# Editing an antibody Fv against a carboxymuconolactone decarboxylase family protein

The target, from the Terrabacteria group and possibly one domain of a longer protein, is: MTDKTRSIVTISSLISGGNLEQLDHHLQFAKQNGVTKEEVADIITHLAFYVGWPKAWSAFNKAKDIWK

The starting Fv is: VH: QVQLVQSGAEVKKPGSSVKVSCKASGYKLRSNLINWVRQAPGQGLEWMGRISPILGLADYNGKFKGRVTITADKSTSTAYMELSSLRSEDTAVYYCARLITFPLLIDYWGQGTLVTVSS VL: DIVMTQTPLSLPVTPGEPASISCRSSKSLLESDGYYPQYWYLQKPGQSPQLLIYQDPGDLSGVPDRFSGSGSGTDFTLKISRVEAEDVGVYYCAQWAGDPITFGGGTKVEIK

Folding the sequences together gives this model.
């Protein structure tokens, strides 16, 4: 499992669980590991249909600040 | 420039179905989501559902209880909303609207499609 | 569903004067990170709704400076510092702290 893939698994888990405290750090780490703006948008959108849009809303706002 | 152009007004009988189209231009339909919102005459706005064209997934307002189906055709950049078992209270202007993800905003609305349900 | 209650329903205004529209939610929209998913839309006569304000701590939307939004918990306010003739229409607050997305009943702004 690459560092990029591990980061995707980690942020998906944090978004699904609503853990906003750790999410900011791991989104930054995911960017460093090569997750693109388009990829993180797709990840969060996919999760939103399964975990709910309120959790996705918070995740998009944090990702916006990181992938400016 | 972003455009959402909807199909024309329709007059329907109770019990029938209507399918409203929403053609996107000025951006890739698959890149953003489409929401559907209606407005009964003299009334406010009521959200009906949304679709992600890239994922092929849709969410619905439970008020409509499976009477609404939202689809998209990426090859023609067109989204559709179909409402079945029409009643007179379904008379409304139906809007499609673009949802962008950074940040989550409904930022552009189609011109609206009047659907009139009458005997 | 989260209910959004707007006041007033009708707001006659004199050009050049301030105006204020209130919106109250049936539950707090505030997230633990200080953001709240609350929006303002304007529907000008004969037009589709258009996004006016997206509330984000420290951010202003790309609309004329005379429009501002504020909010805390369940109470949200749209202010127009100096009303212009082009500001007439129906203003709707909206929330997306929970599905379904819900809108306030609208506030009709008219020139006196």

The site is mostly helical, running from target K37 to K64, with the exposed aromatics F49, W53, W57 and F60 along it. In the starting model, VH covers F49 and F60, while both chains meet W53 and W57. Numbering is sequential along each chain, and residues labelled VH or VL are the antibody's.

All structures and outcomes here come from computational prediction, with no binding measured. Each mutant is compared with the reference, meaning the best design so far.

## 1. VL position 98

G to D at position 98, in CDR-L3, is predicted to be neutral. Glycine only grazes target P54, and aspartate does the same, so the new carboxylate finds no real partner. VL E31 loses its contact with target W57 without apparent cost. The starting design remains the reference.

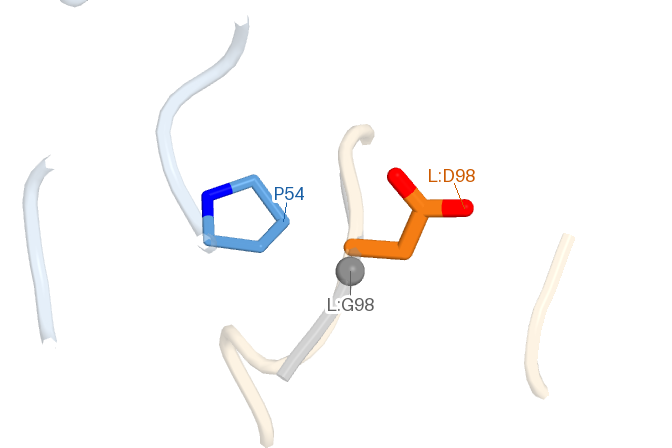
VL G to D at position 98 beside target P54, with the old side chain gray, the new one orange and target residues blue. Here and below, any dashes link polar atoms that lie close in one sampled model; a bond that most other predictions lack is treated as absent in the text.

## 2. VL position 54

Changing Y to F at framework position 54 leaves predicted stability about the same. Tyrosine lies against target W57 and hydrogen bonds to target N61, whereas phenylalanine keeps only the ring contact. Elsewhere, VH R30 gains a salt bridge to target D42 and VL D33 meets target L20. The hydrogen bond may be dispensable, or these gains may offset its loss. The edit is not kept.

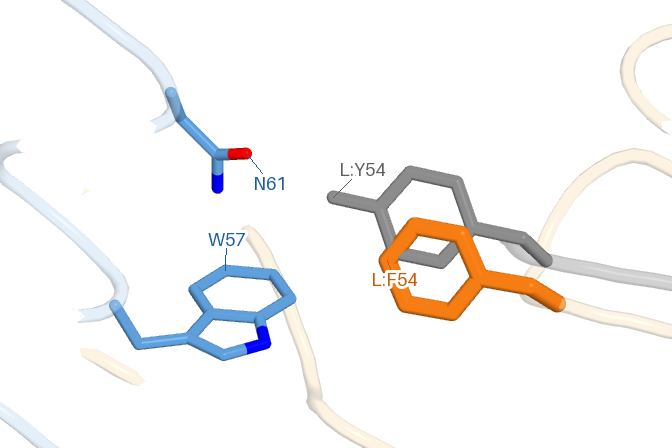
VL Y to F at position 54, with target W57 and N61.

## 3. VL position 37

P to A at position 37, in CDR-L1, is predicted to be neutral. Both residues rest against target W57, which suggests that a small nonpolar side chain can do this job without the proline ring. The reference keeps proline.

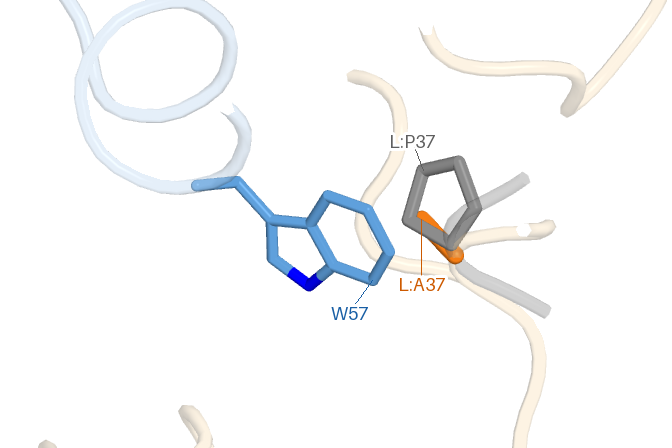
VL P to A at position 37, next to target W57.

## 4. VL position 31

E to L at position 31, also in CDR-L1, is predicted to stabilize the complex. Glutamate contacts target W57, while leucine reaches both W57 and P54. Nearby, VL D33 now sits against target S58 and hydrogen bonds to it.

Proline and tryptophan rings offer a largely nonpolar surface, which plausibly suits leucine better than a carboxylate that prefers to stay hydrated. The new hydrogen bond may contribute too. This mutant becomes the reference.

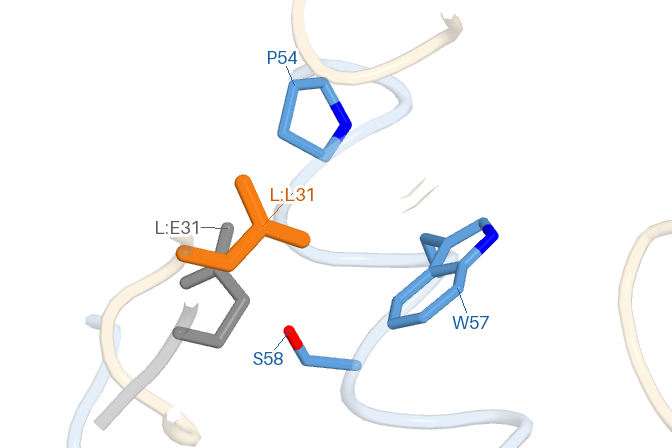
VL E to L at position 31, with target P54, W57 and S58.

## 5. VH position 100

I to R at position 100, in CDR-H3, is predicted to be beneficial. Neither residue makes a lasting contact with the target, and what the interface gains is a contact between VH S31 and target A41. An indirect effect on the loop is possible, but the contacts do not explain the result. Arginine is carried forward alongside VL L31.

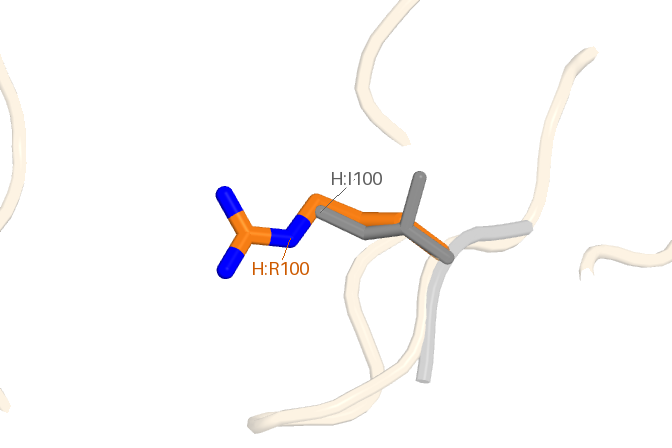
VH I to R at position 100, with no target residue close enough to draw.

## 6. VH position 101

T to F at position 101, in CDR-H3, is predicted to destabilize the complex. Threonine contacts target F60. Phenylalanine keeps that contact and extends to target A41, while VH S31 loses its own contact with A41. The ring may be crowding a space that suits something smaller, so reaching more of the target need not mean a better fit. Threonine stays in the reference.

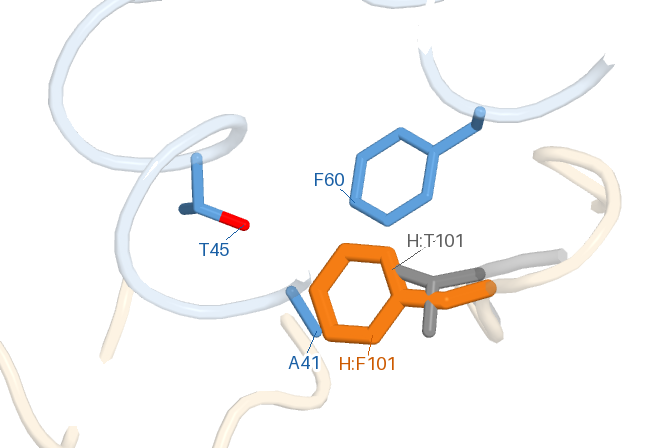
VH T to F at position 101, among target A41, T45 and F60.

## 7. VL position 59

The prediction for D to P at position 59, in CDR-L2, is neutral. Neither side chain engages the target consistently, which probably explains why losing the charge and stiffening the backbone matter little. A hydrogen bond between VH S31 and target D42 disappears with no clear penalty. The reference is unchanged.

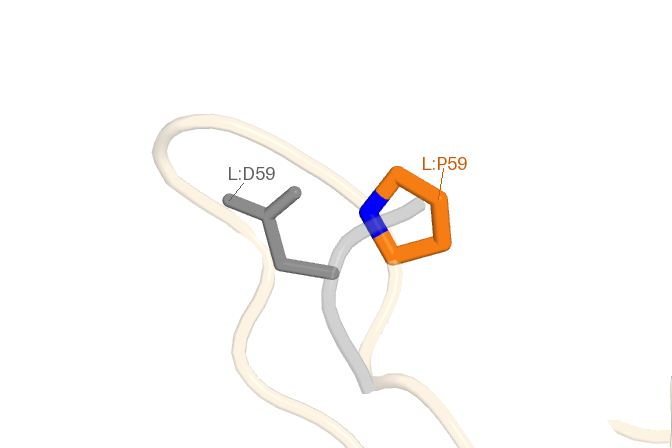
VL D to P at position 59, with the old binder laid onto the new pose and no target residue near enough to show.

## 8. VH position 102 and VL position 32

F to Q at VH position 102, together with S to F at VL position 32, is predicted to be strongly deleterious. In the reference, VH F102 of CDR-H3 nestles among target K37, V40, A41, F60, A63 and K64. These offer small aliphatic groups, an aromatic ring and the hydrocarbon stems of lysines, all good company for a phenyl ring. Glutamine only brushes them.

In CDR-L1, serine barely reaches target L20, whereas phenylalanine lies against L20 and K55. VL Y35 also gains a contact with target N61. Poor filling of the pocket at VH 102 is the likelier cause of the drop, though the paired edits cannot be separated. Neither is kept.

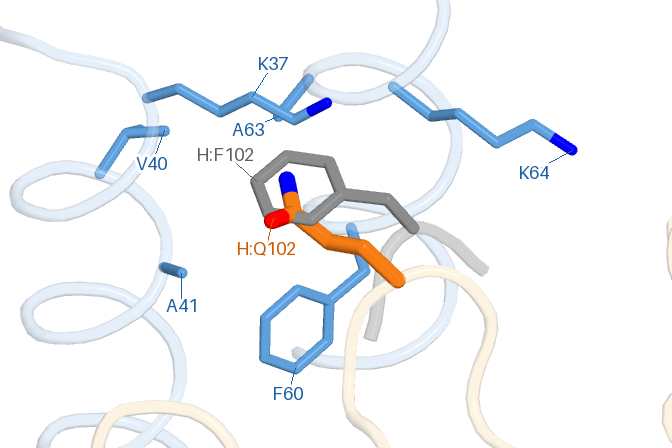
VH F to Q at position 102, surrounded by target K37, V40, A41, F60, A63 and K64.

## 9. VH position 33

L to W at position 33, in CDR-H1, is predicted to destabilize the complex severely. Tryptophan meets target T45, F49 and W53, just as leucine does, but its neighbors are disturbed. VH D59 loses its hydrogen bond to target W53, VH L55 leaves target T45, and VH T101 replaces VH S31 against target A41.

The likely reading is that leucine already fills this central space and the indole pushes the surrounding contacts apart. Leucine stays.

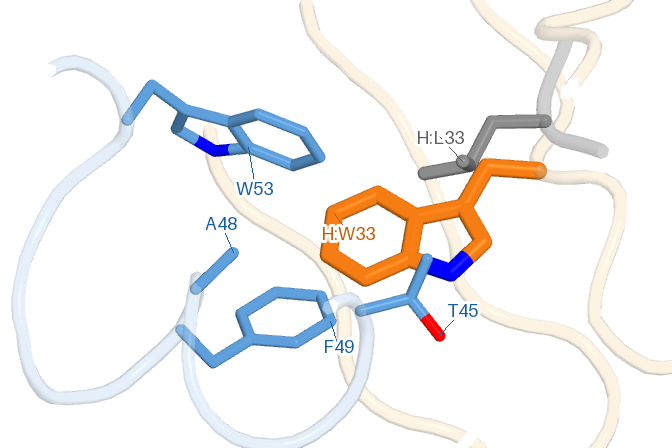
VH L to W at position 33, with target T45, A48, F49 and W53.

## 10. VH position 102

On its own, F to W at position 102 is predicted to be deleterious. Tryptophan touches the same target residues as phenylalanine, from K37 and V40 across to F60 and K64, so the contacts alone do not account for the decline. The pocket may simply match a phenyl ring better than a larger indole with a polar NH. The reference retains phenylalanine.

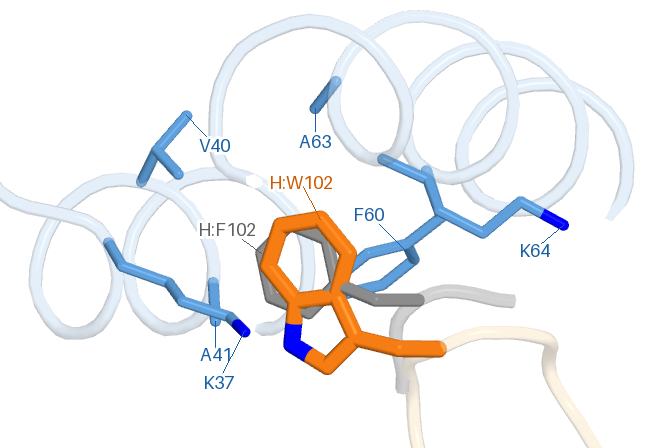
VH F to W at position 102, amid target K37, V40, A41, F60, A63 and K64.

## 11. VH position 99

L to I at position 99, in CDR-H3, is predicted to destabilize the complex. In the reference, leucine leans on target W53, whereas isoleucine has no steady contact with the target. The two are isomers, but isoleucine branches next to the backbone, which may place its bulk awkwardly at the base of the loop with no gain to compensate. The edit is dropped.

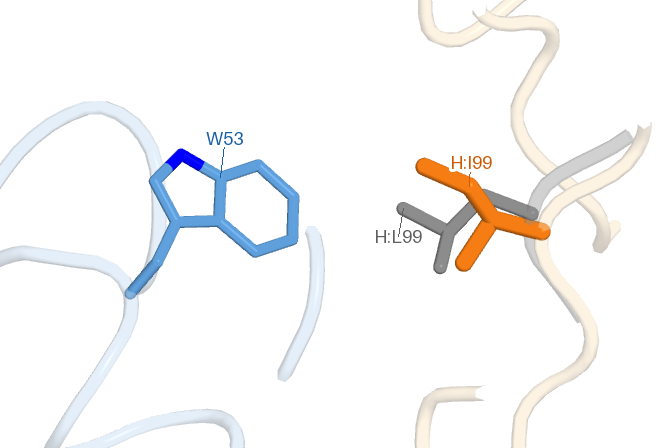
VH L to I at position 99, near target W53.

## 12. VL position 55

Q to R at position 55, in CDR-L2, makes little difference to predicted stability. Glutamine touches target W57, and arginine settles on no target residue. Since VL L31, Y35, P37 and Y54 also surround W57, this particular contact may be expendable. The reference keeps glutamine.

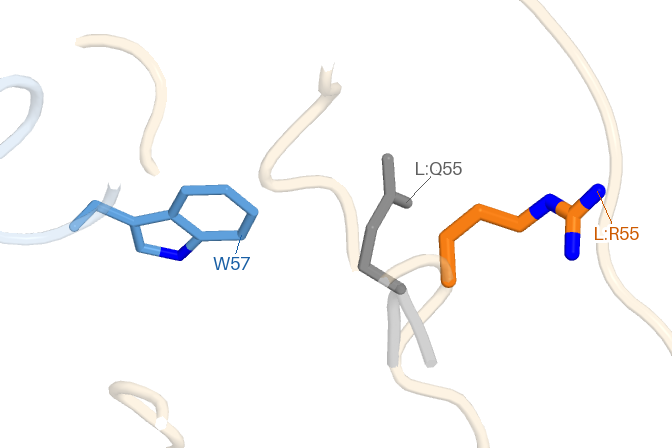
VL Q to R at position 55, near target W57.

## 13. VH position 102 and VL position 59

F to Y at VH position 102 plus D to W at VL position 59 is predicted to destabilize the complex greatly. Tyrosine keeps most of phenylalanine's contacts and hydrogen bonds to the backbone of target A41, but loses target V40. The VL tryptophan reaches target K64, where aspartate had no partner.

Burying a hydroxyl in a nonpolar pocket may cost more than its hydrogen bond returns, consistent with the glutamine and tryptophan mutants at VH 102. The bulky VL residue could also be responsible, since the neutral result for proline there does not tell us about tryptophan. Both edits are discarded.

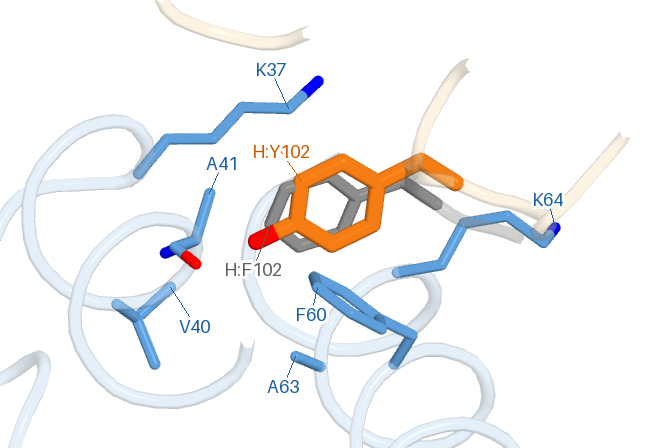
VH F to Y at position 102, with target K37, V40, A41, F60, A63 and K64.

## 14. VH position 99

L to E at position 99 is predicted to be neutral. Like isoleucine, glutamate gives up the contact with target W53, so that loss alone is unlikely to explain the isoleucine result.

Here the interface shifts toward target W57, which gains contacts with VH P103 and VL W96 and a hydrogen bond to the backbone of VH L104. Meanwhile VH L33 loses target T45 and F49, and VH S31 loses target A41. These changes may roughly cancel. Leucine remains in the reference.

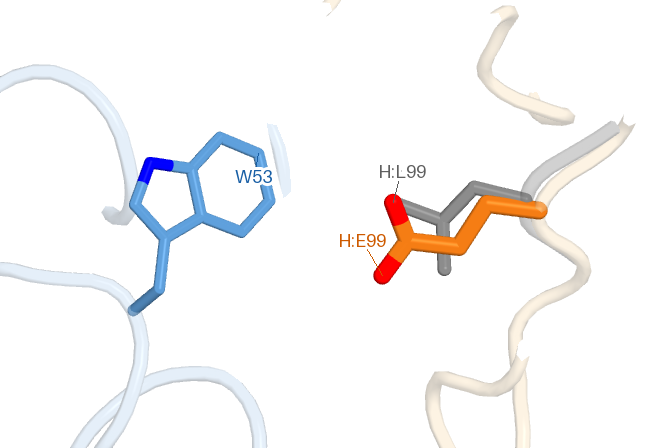
VH L to E at position 99, near target W53.

## 15. VH positions 54 and 101

I to Y at position 54, combined with T to V at position 101, is predicted to stabilize the complex. In CDR-H2, isoleucine has no steady partner, while tyrosine lies against target D42. Valine keeps threonine's contact with target F60, replacing a hydroxyl with a methyl at nearly the same size. That plausibly suits the aromatic surface without the crowding suspected for phenylalanine.

Elsewhere, VH K28 forms a salt bridge with target E38 and VH L55 reaches target D42, while VH S31 loses target A41 and its hydrogen bond to D42. Neither edit is tested alone, so the credit belongs to the pair, and both enter the reference.

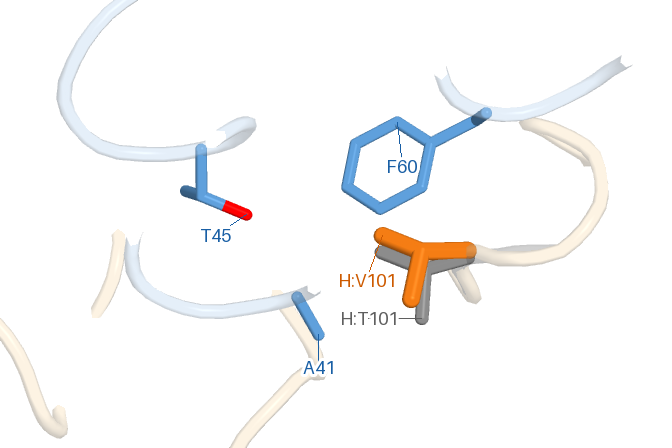
VH T to V at position 101, with target A41, T45 and F60.

## 16. VL position 98

G to D at position 98, now on the updated reference, is again predicted to be neutral. Either residue only skims target P54, so the intervening edits do not appear to give aspartate anything new to do. Glycine stays.

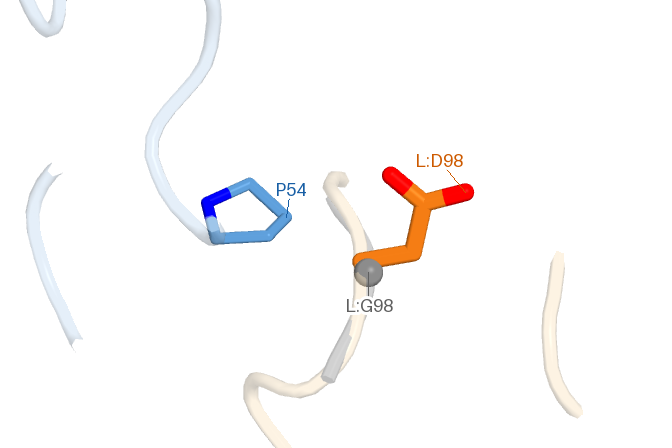
VL G to D at position 98, beside target P54.

## The resulting design

The best design is mutant 15, with this sequence: VH: QVQLVQSGAEVKKPGSSVKVSCKASGYKLRSNLINWVRQAPGQGLEWMGRISPYLGLADYNGKFKGRVTITADKSTSTAYMELSSLRSEDTAVYYCARLRVFPLLIDYWGQGTLVTVSS VL: DIVMTQTPLSLPVTPGEPASISCRSSKSLLLSDGYYPQYWYLQKPGQSPQLLIYQDPGDLSGVPDRFSGSGSGTDFTLKISRVEAEDVGVYYCAQWAGDPITFGGGTKVEIK

It carries E to L at VL position 31 and, in VH, I to Y at position 54, I to R at position 100 and T to V at position 101. It is predicted to form a far more stable complex than the starting Fv, and its interface is modelled with confidence.

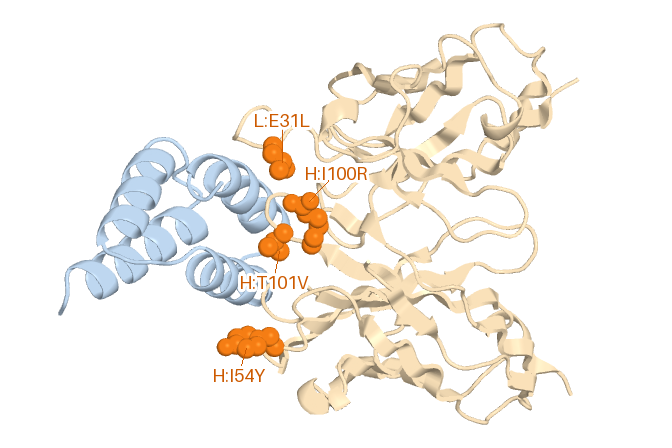
The whole final complex, with the target pale blue, the binder pale orange and the side chains that differ from the start as orange spheres.

## What this target wants from a binder

The predictions favor closely fitted nonpolar side chains along the target's aromatic surface. That means phenylalanine at VH 102 in the pocket around target V40, A41 and F60, and leucine at VH 33 against target T45, F49 and W53. VH L99 and VL W96 also cover W53, with VH L104 spanning W53, W57 and F60. Beside W57, leucine is preferred to glutamate at VL 31. A compact valine at VH 101 and tyrosine at VH 54 are favored as a pair.

Polar groups complete the modelled interface. VH K28 and R30 meet the acidic patch of target E38 and D42, while VH D59, VL Y39 and VL D33 hydrogen bond to target W53, W57 and S58, respectively. These positions are not edited, so their individual value is unknown. Arginine at VH 100 is favored for reasons the contacts leave open.

The predictions argue against larger rings at VH 33, 101 and 102, against isoleucine at VH 99 and, less certainly, against glutamine or tyrosine at VH 102. The single edits at VL 37, 54, 55, 59 and 98 are tolerated but bring no predicted gain.